# Tuning a minibinder against a Streptomyces glyoxalase

The target is a glyoxalase from Streptomyces alboflavus, or possibly one domain of it.

Target sequence: MSILKTYARLYADSVEQSLPLLQQLTGSDEPDFRFTDGEVQLVGIGDFLLFAGPPEERAKHMHGSATVVVADLDDLTETLLAAGAVITEAATPAPTGRYLYARHAGGPEVEYVEWTPELVRRVVPR

The site spans a strand at target residues 33–37, a loop and adjoining strand at 93–99, and a stretch running into a helix at 114–122. It mixes prolines and aromatic rings with polar and charged groups.

The binder has 65 residues and starts without a reliable pose on the target.

Starting sequence: MREFELSKGGRSYRRLVTDREYRFFRRAAEYLQRREAGEDTDDFDDFPFFSPDDLERQLDALENR

In silico complex, binder last:
Amino acid sequence: MSILKTYARLYADSVEQSLPLLQQLTGSDEPDFRFTDGEVQLVGIGDFLLFAGPPEERAKHMHGSATVVVADLDDLTETLLAAGAVITEAATPAPTGRYLYARHAGGPEVEYVEWTPELVRRVVPR
Amino acid sequence: MREFELSKGGRSYRRLVTDREYRFFRRAAEYLQRREAGEDTDDFDDFPFFSPDDLERQLDALENR
């Protein structure tokens, strides 16, 4: 099992209001990725994943404690189920690849993501 | 649930999908079609990492759910 990257999740009104500070704090000029899900923009920068949009819409993402990028989502799923976790949202397509949500036994719900090969090559060092 | 259909590369896909998935696959298919035709895709900034192989992989994954 390979975790490629972990994001701390942030929720905000807009990318314009939040991104400059995140760029300063992380020393990153360019996001790893940016895309829109309905009225919410998702921006990966440094180790942050920003969900920006109207409060009601971004709240739909707030159940996840973290976003963890893995090399193989199917292998991860086997590990999670063997450990007693429950898949709460089945694998779903997204511009960056595909994701699922799982609740670990005893508590946290986590988003797990498998990126497209191109995004892995762009973001993850050798 | 609604039905998404696509014919590509001699293959035909027909999948039952949610409304959200339908909007995603429609947008992804449009992006890839415009790219193949050499058209401007600047309004699809969020898809530069998404390939035809990725589309096929995700459609195949839906068959197994």
């Amino acid at each position: 099992m390979s975790i490629l990257k972990t994001y701390a999740r942030l929720y905000a009104d807009s990318v314009e209001q939040s991104l400059p500070l995140l760029q300063q704090l992380t020393g990153s000029d360019e996001p790893d990725f940016r895309f829109t899900d309905g009225e919410v923009q998702l921006v990966g920068i440094g180790d942050f994943l920003l969900f920006a949009g109207p409060p009601e819409e971004r709240a739909k993402h707030m159940h996840g404690s973290a976003t963890v990028v893995v090399a193989d989502l199917d292998d991860l799923t086997e590990t999670l189920l063997a450990a007693g976790a429950v898949i709460t949202e089945a694998a779903t397509p997204a511009p960056t690849g595909r994701y699922l949500y799982a609740r670990h036994a005893g508590g946290p719900e986590v988003e797990y993501v498998e990126w497209t090969p191109e995004l892995v090559r762009r973001v993850v060092p050798r | 649930m609604r039905e998404f259909e696509l014919s590509k590369g001699g293959r035909s896909y027909r999948r039952l999908v949610t409304d959200r998935e339908y909007r995603f696959f429609r947008r992804a298919a449009e992006y890839l079609q415009r790219r193949e035709a050499g058209e401007d895709t600047d309004d699809f900034d969020d898809f530069p990492f998404f390939s035809p192989d990725d589309l096929e992989r995700q459609l195949d994954a839906l068959e197994n759910r």

All structures and binding outcomes here are computer predictions, not measurements. Each trial changes the best design so far and is compared with it, and only improvements carry forward.

## 1. Positions 49, 50 and 61

Does the binder get worse with Phe49 to Met, Phe50 to Val and Ala61 to Gly? The phenylalanines sit in its loop and the alanine in its second helix, all without known contacts.

Prediction: Yes, it binds worse. The pose stays uncertain, so contacts offer no explanation.

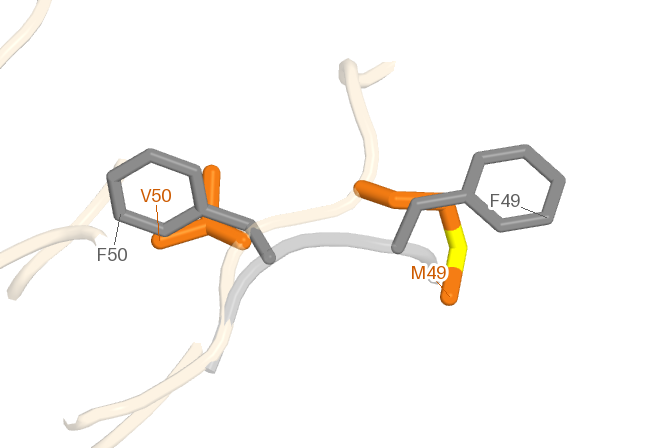
Phe49 to Met and Phe50 to Val, old binder overlaid on the new pose, with old side chains gray, new ones orange and no target residue (blue in close-ups) near enough to draw. Throughout, dashed lines are the polar contacts of just the one model drawn; the text goes by what most predictions agree on, which may be fewer bonds.

## 2. Position 49

Should Phe49 to Leu be avoided? This keeps the loop residue hydrophobic but removes its ring.

Prediction: Yes, binding drops. Neither version docks reliably, leaving only a hint that the ring matters.

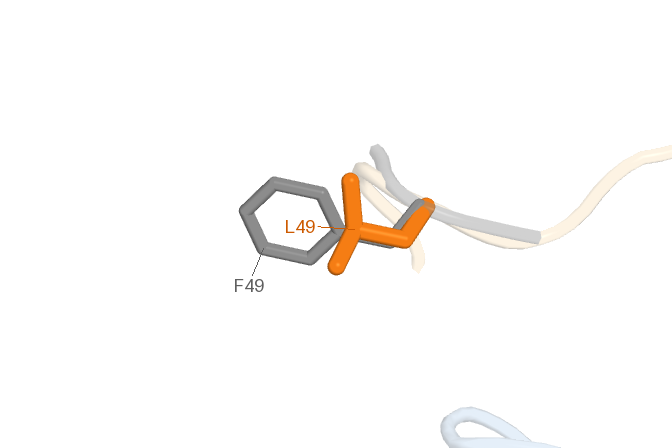
Phe49 to Leu, old binder overlaid on the new pose, with no target residue in range.

## 3. Position 25

Would Phe25 to Met make a stronger or weaker binder? The ring, in the first helix, has no established partner.

Prediction: Weaker. The flexible methionine brings no settled pose, and the cause is unclear.

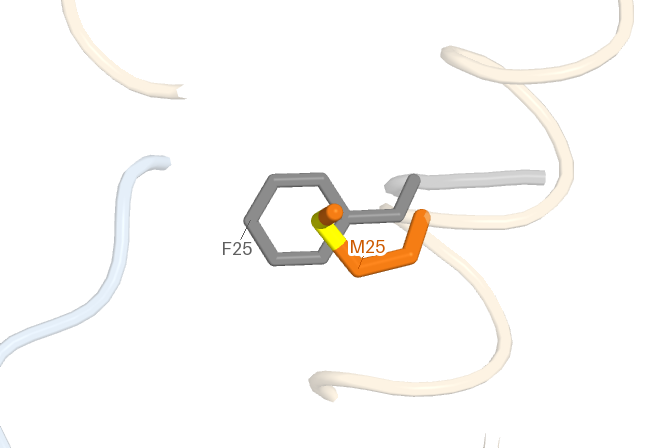
Phe25 to Met, old binder overlaid on the new pose, with no target residue nearby.

## 4. Positions 47, 50 and 54

Would Phe47 to Ile, Phe50 to Val and Asp54 to Glu disrupt binding? Two loop rings become branched side chains, and an acid in the second helix lengthens. None has known contacts yet.

Prediction: Yes, binding suffers. Placement remains uncertain, and no single change can be blamed.

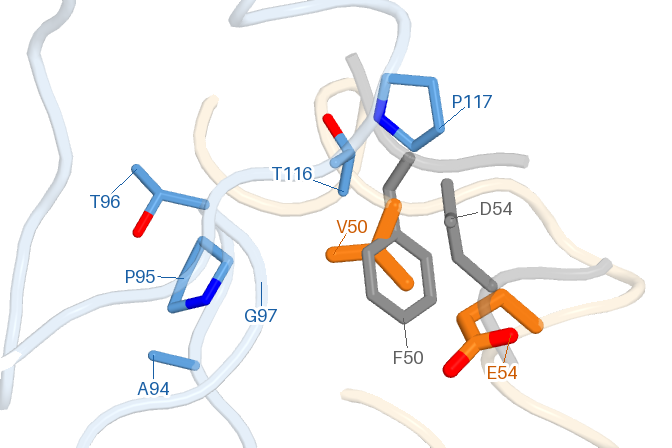
Phe50 to Val and Asp54 to Glu beside target Ala94 to Gly97, Thr116 and Pro117.

## 5. Position 20

Suppose you are considering ordering the Arg20 to Lys variant. Does it bind better or worse? This first-helix position, so far without a defined partner, stays positive.

Prediction: Better, and Lys20 carries forward. A credible pose appears, with the lysine hydrogen-bonding to target Tyr99. Its compact amine may fit there more easily than arginine's broad tip.

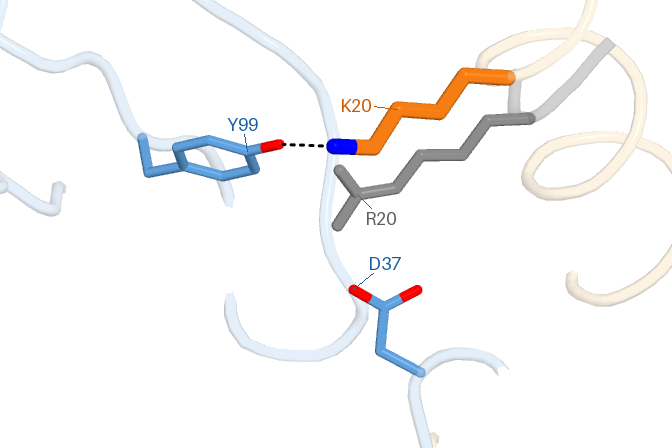
Arg20 to Lys with target Asp37 and Tyr99.

## 6. Positions 45, 46 and 47

Do Asp45 to Glu, Asp46 to Asn and Phe47 to Trp help or hurt? In the binder's loop, Asp45 grazes target Arg34, Asp46 rests on target Phe35, and Phe47 on target Pro95.

Prediction: They hurt. The pose becomes unreliable. Tryptophan may be too bulky against the proline, but the changes are not separated.

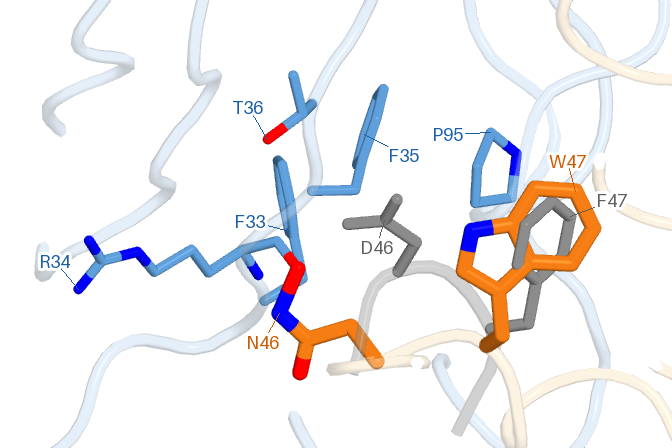
Asp46 to Asn and Phe47 to Trp near target Phe33 to Thr36 and Pro95.

## 7. Position 54

Is the binder worse after Asp54 to Thr? The aspartate lies against target Thr116.

Prediction: Yes, it binds far worse. No dependable pose remains. Aspartate often stabilizes the start of a helix, and branched, uncharged threonine may serve this spot poorly.

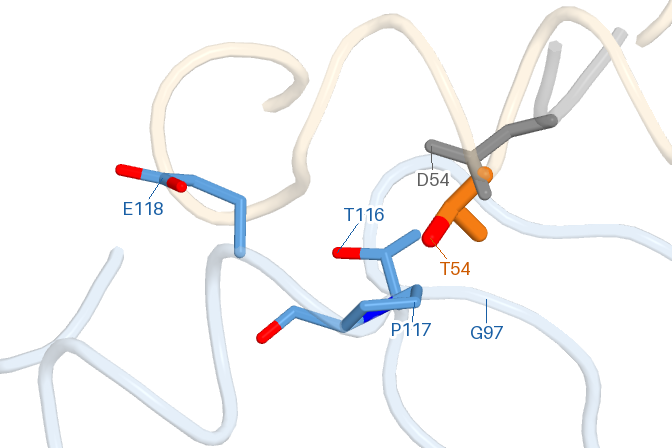
Asp54 to Thr, overlaid on the earlier pose, with target Gly97, Thr116, Pro117 and Glu118.

## 8. Position 24

Is Phe24 to Trp a change to avoid? This first-helix ring covers target Pro93, Ala94 and Pro95.

Prediction: Yes, binding falls. The binder loses its clear placement. Aromatic rings pack well on prolines, but this patch may lack room for a larger one.

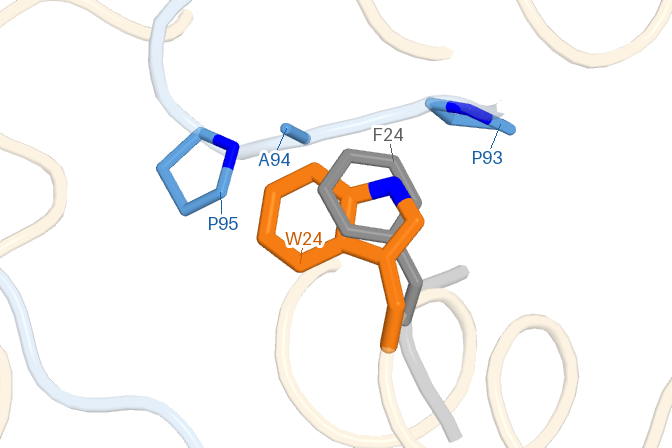
Phe24 to Trp against target Pro93, Ala94 and Pro95.

## 9. Position 61

Is the binder stronger or weaker with Ala61 to Arg? The small second-helix residue has no lasting contact with the target.

Prediction: Stronger, so Arg61 stays. It forms a salt bridge with target Glu114 and packs along target Arg98. Reaching the acid apparently outweighs having another positive charge nearby.

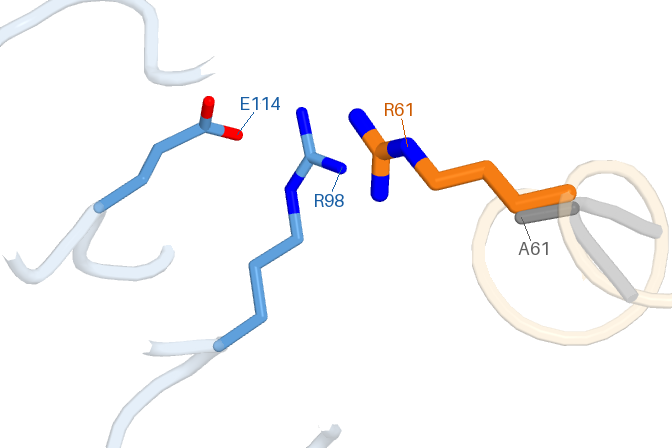
Ala61 to Arg with target Arg98 and Glu114.

## 10. Position 54

Would Asp54 to Asn disrupt binding? The aspartate now just brushes target Thr116 and Pro117, and asparagine keeps its shape without the charge.

Prediction: Yes, binding weakens. Asn54 packs on target Thr116 and hydrogen-bonds to the target's Pro95 backbone. However, binder Phe49 loses its backbone hydrogen bond to Thr116, and target Glu118 gains both a salt bridge with binder Arg57 and a like-charged neighbor in binder Asp53. The losses seem to outweigh the gains.

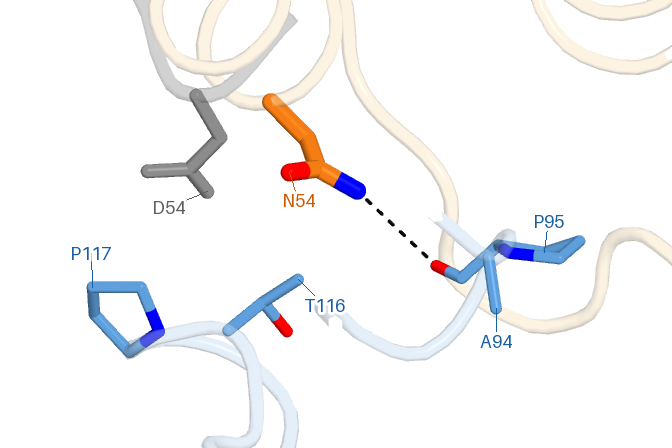
Asp54 to Asn with target Ala94, Pro95, Thr116 and Pro117.

## 11. Positions 46, 48 and 50

If you ordered Asp46 to Gln, Pro48 to Gln and Phe50 to Tyr, should you expect better or worse binding? The first two currently make no consistent contact, while Phe50 sits on target Pro95, Thr96, Gly97 and Thr116.

Prediction: Better, and all three are kept. Tyr50 still packs on target Pro95 and Thr116 and adds hydrogen bonds to the backbone of target Ala94 and Gly97. Gln46 and Gln48 skim target Pro95 and Arg34 respectively, and binder Asp54 settles on target Pro117. The new hydroxyl is a plausible contributor, though it is not tested alone.

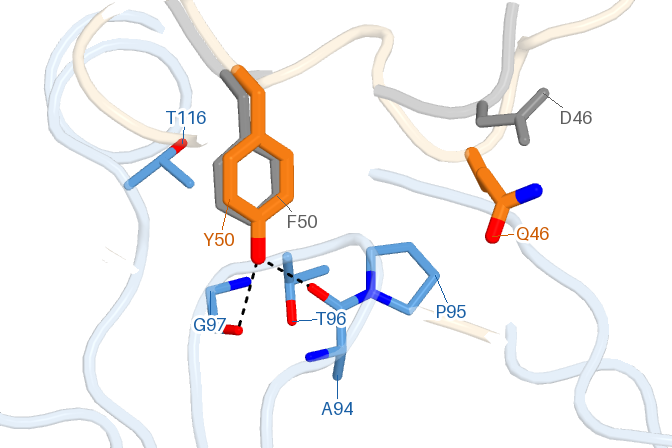
Phe50 to Tyr and Asp46 to Gln with target Ala94 to Gly97 and Thr116.

## 12. Positions 25, 48 and 58

Do Phe25 to Lys, Gln48 to Asn and Gln58 to Asp help or hurt? Phe25 packs on target Pro93 and Gln48 grazes target Arg34. Gln58, in the second helix, lightly meets target Pro93, Gly97 and Arg98.

Prediction: They hurt badly. The pose is no longer clear. Replacing a ring on proline with a charge could be costly, as could shortening either glutamine.

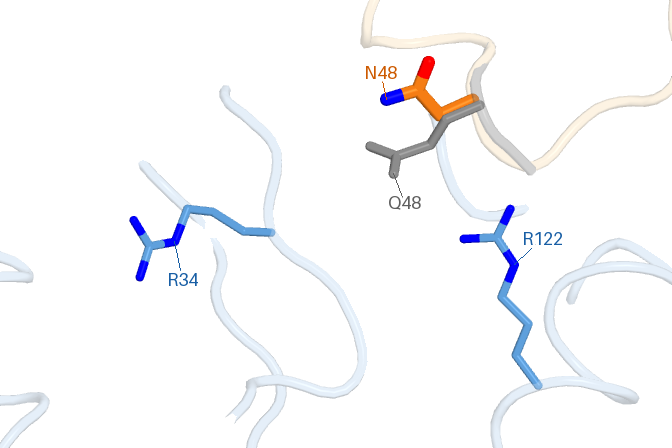
Gln48 to Asn near target Arg34 and Arg122.

## 13. Positions 33, 54 and 62

Is binding worse after Gln33 to Glu, Asp54 to Thr and Leu62 to Ala? Of these helical binder residues, only Asp54 holds a steady contact, with target Pro117.

Prediction: Yes, far worse. The binder shifts, leaving Thr54 only glancing contacts with target Thr116 and Glu118, and the other two still without partners. Binder Lys20 loses target Asp37 and Tyr99, and binder Phe49 leaves target Phe33, despite new packing elsewhere. Thr54 is the likely suspect, given trial 7.

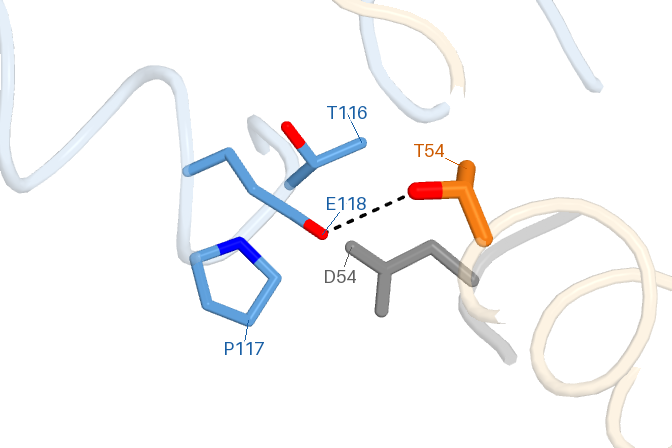
Asp54 to Thr with target Thr116, Pro117 and Glu118.

## 14. Position 50

Should Tyr50 to Ser be avoided? The tyrosine packs on target Pro95 and Thr116 and bonds to the backbone of target Ala94 and Gly97.

Prediction: Yes, binding drops sharply. The pose becomes uncertain. Serine keeps a hydroxyl but presumably lacks the ring's reach and packing surface.

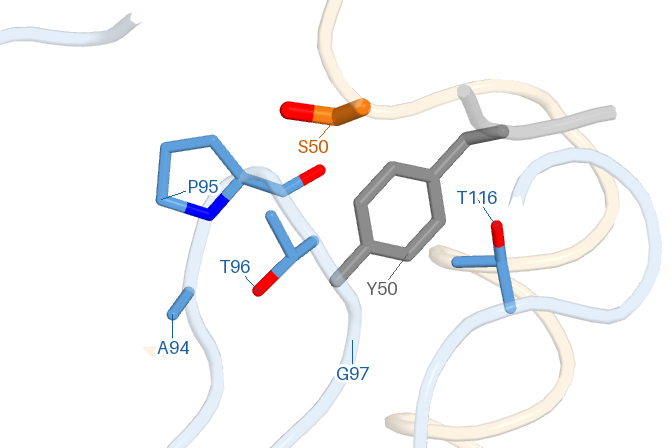
Tyr50 to Ser, overlaid on the earlier pose, with target Ala94 to Gly97 and Thr116.

## 15. Positions 8, 20 and 45

Do Lys8 to Ile, Lys20 to Thr and Asp45 to Glu give a stronger or weaker binder? Lys8, in the first strand, and Asp45 have no steady partners. Lys20 makes a salt bridge with target Asp37, packs on target Thr92 and hydrogen-bonds to target Tyr99.

Prediction: Stronger, and the trio carries forward. Ile8 and Thr20 make no lasting contact, but the longer Glu45 hydrogen-bonds to the side chain and backbone of target Thr36. Binder Glu21, Phe24 and Gln46 gain packing on target Pro93, Pro95 and Phe35 respectively, while Tyr50 loses its two hydrogen bonds and its contact with target Thr116. The Thr36 bonds may tip the balance, though no change is isolated.

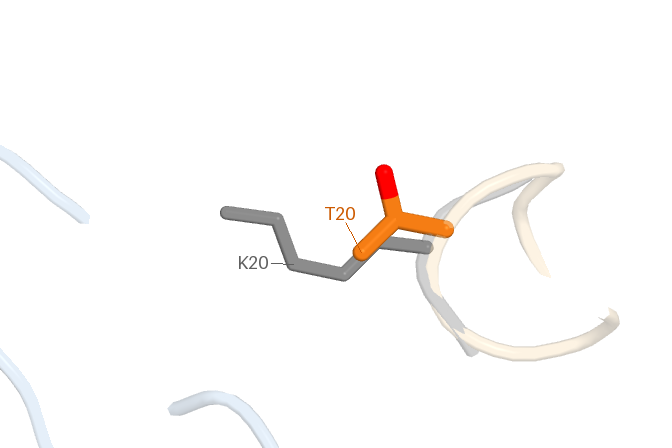
Lys20 to Thr, old binder overlaid on the new pose, with no target residue close enough to show.

## 16. Positions 24, 46 and 49

Would Phe24 to Ile, Gln46 to Glu and Phe49 to Arg disrupt binding? Phe24 covers target Pro93 to Pro95. Gln46 packs on target Phe35, Asp37 and Pro95 and hydrogen-bonds to Asp37. Phe49 nestles among target Phe33, Glu118, Leu119 and Arg122, its backbone bonded to target Thr116.

Prediction: Yes, severely. No reliable pose survives. Two packing rings are gone, and like charges would meet at target Asp37 and Arg122, so any of the three could contribute.

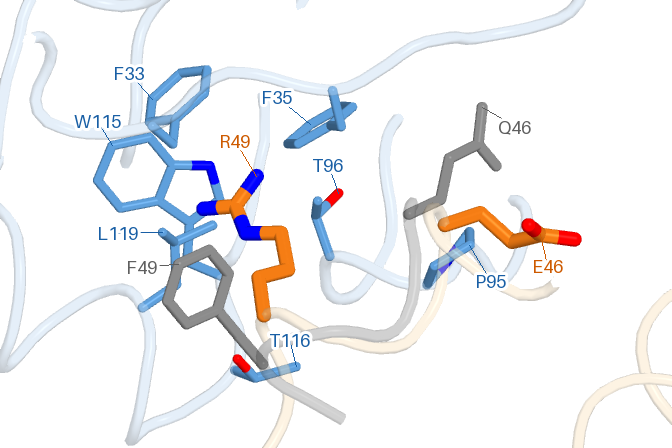
Phe49 to Arg and Gln46 to Glu, overlaid on the earlier pose, near target Phe33, Phe35, Pro95, Thr116 and Leu119.

## 17. Position 58

Before ordering Gln58 to Ser, would you expect better or worse binding? The glutamine now packs on target Pro93 and hydrogen-bonds to the backbone of target Ala94 and Gly97.

Prediction: Worse. The binder moves, and Ser58 instead packs and bonds along the backbone of target Glu89 and Ala90. Binder Glu45 loses a bond to target Thr36, and binder Phe49 leaves target Phe33. Serine is probably too short to hold the original arrangement.

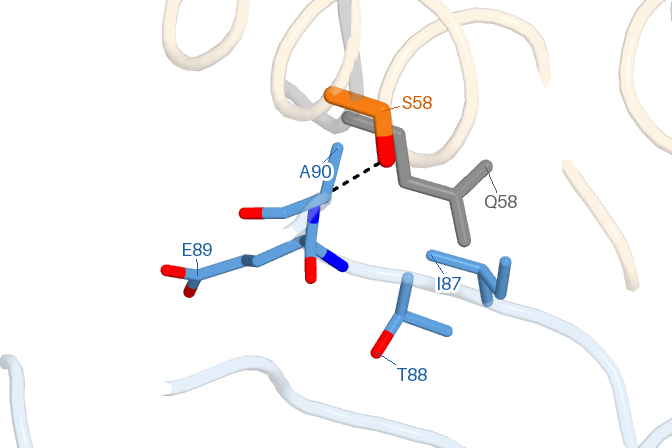
Gln58 to Ser, old binder overlaid on the new pose, with target Ile87 to Ala90.

## 18. Positions 24, 25 and 54

Do Phe24 to Pro, Phe25 to Tyr and Asp54 to Glu help or hurt? Phe24 lies across target Pro93 to Pro95, Phe25 on target Pro93, and Asp54 on target Thr116.

Prediction: They hurt greatly. The binder has no convincing placement. Proline removes a ring and may bend the first helix, although the other changes could share the blame.

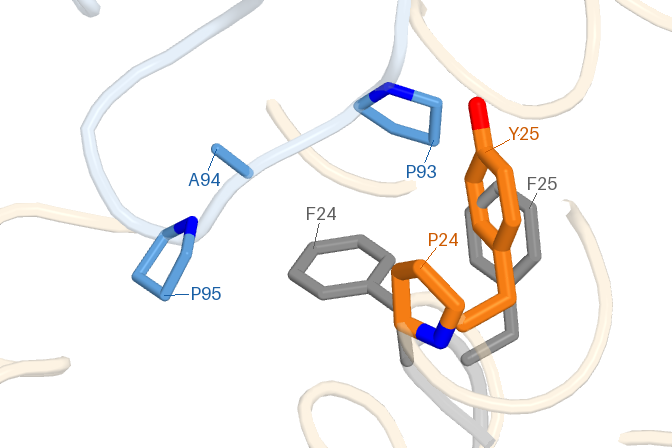
Phe24 to Pro and Phe25 to Tyr, overlaid on the earlier pose, with target Pro93, Ala94 and Pro95.

## 19. Position 54

Does Asp54 to Thr make the present design a worse binder? The aspartate packs on target Thr116, in an interface that has changed since trial 13.

Prediction: Yes, much worse. Thr54 keeps that contact and adds a hydrogen bond to target Glu118, but the pose shifts. Binder Phe24 leaves target Pro95, and binder Glu45 loses both bonds to target Thr36. Aspartate seems to matter more for positioning the binder than for its own contacts.

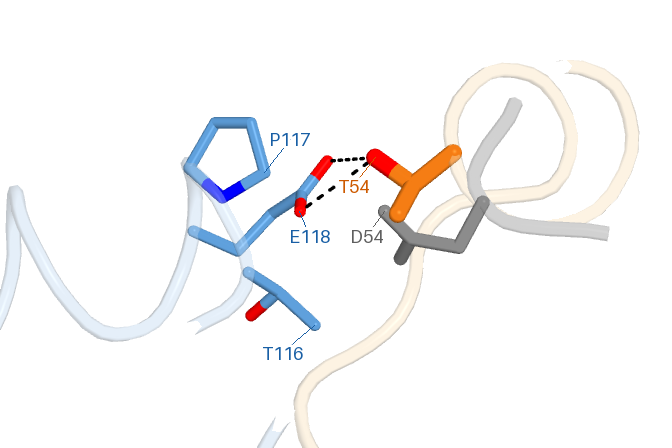
Asp54 to Thr beside target Thr116, Pro117 and Glu118.

## What this target wants

The best design comes from trial 15, with a confidently modelled interface and far better predicted binding than the start. It carries Ile8, Thr20, Glu45, Gln46, Gln48, Tyr50 and Arg61.

Final sequence: MREFELSIGGRSYRRLVTDTEYRFFRRAAEYLQRREAGEDTDDFEQFQFYSPDDLERQLDRLENR

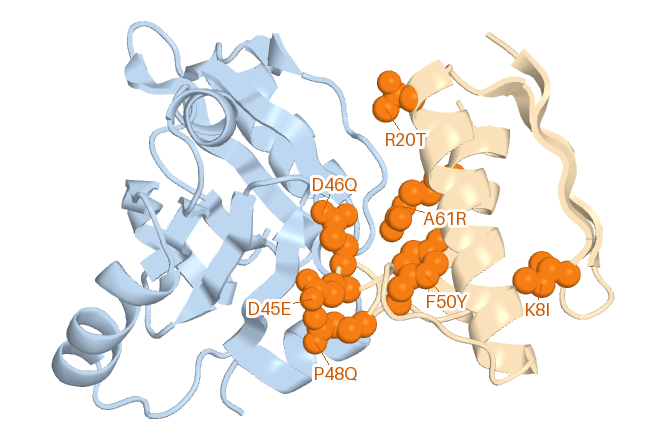
The final complex, with the target pale blue, the binder pale orange and side chains that differ from the start as orange spheres.

The predictions favor aromatic rings around the target's Pro93–Pro95 loop, supplied by binder Phe24, Phe25, Phe47 and Tyr50, with Glu21 packing alongside. Binder Phe49 fills a second patch by target Phe33 and Leu119, and its backbone bonds to target Thr116.

Polar side chains with enough reach complete the modelled interface. Binder Glu45, Gln46 and Gln48 bond to target Thr36, Asp37 and the Arg34 backbone respectively. Binder Gln58 reaches the backbone of target Ala94 and Gly97, and binder Arg61 pairs with target Glu114.

The predictions also favor keeping Asp54 rather than asparagine or, especially, threonine. They argue against enlarging Phe24, removing the rings at 25, 49 or 50, and shortening Gln58. A new hydrogen bond is a poor trade when the rest of the interface shifts to make it.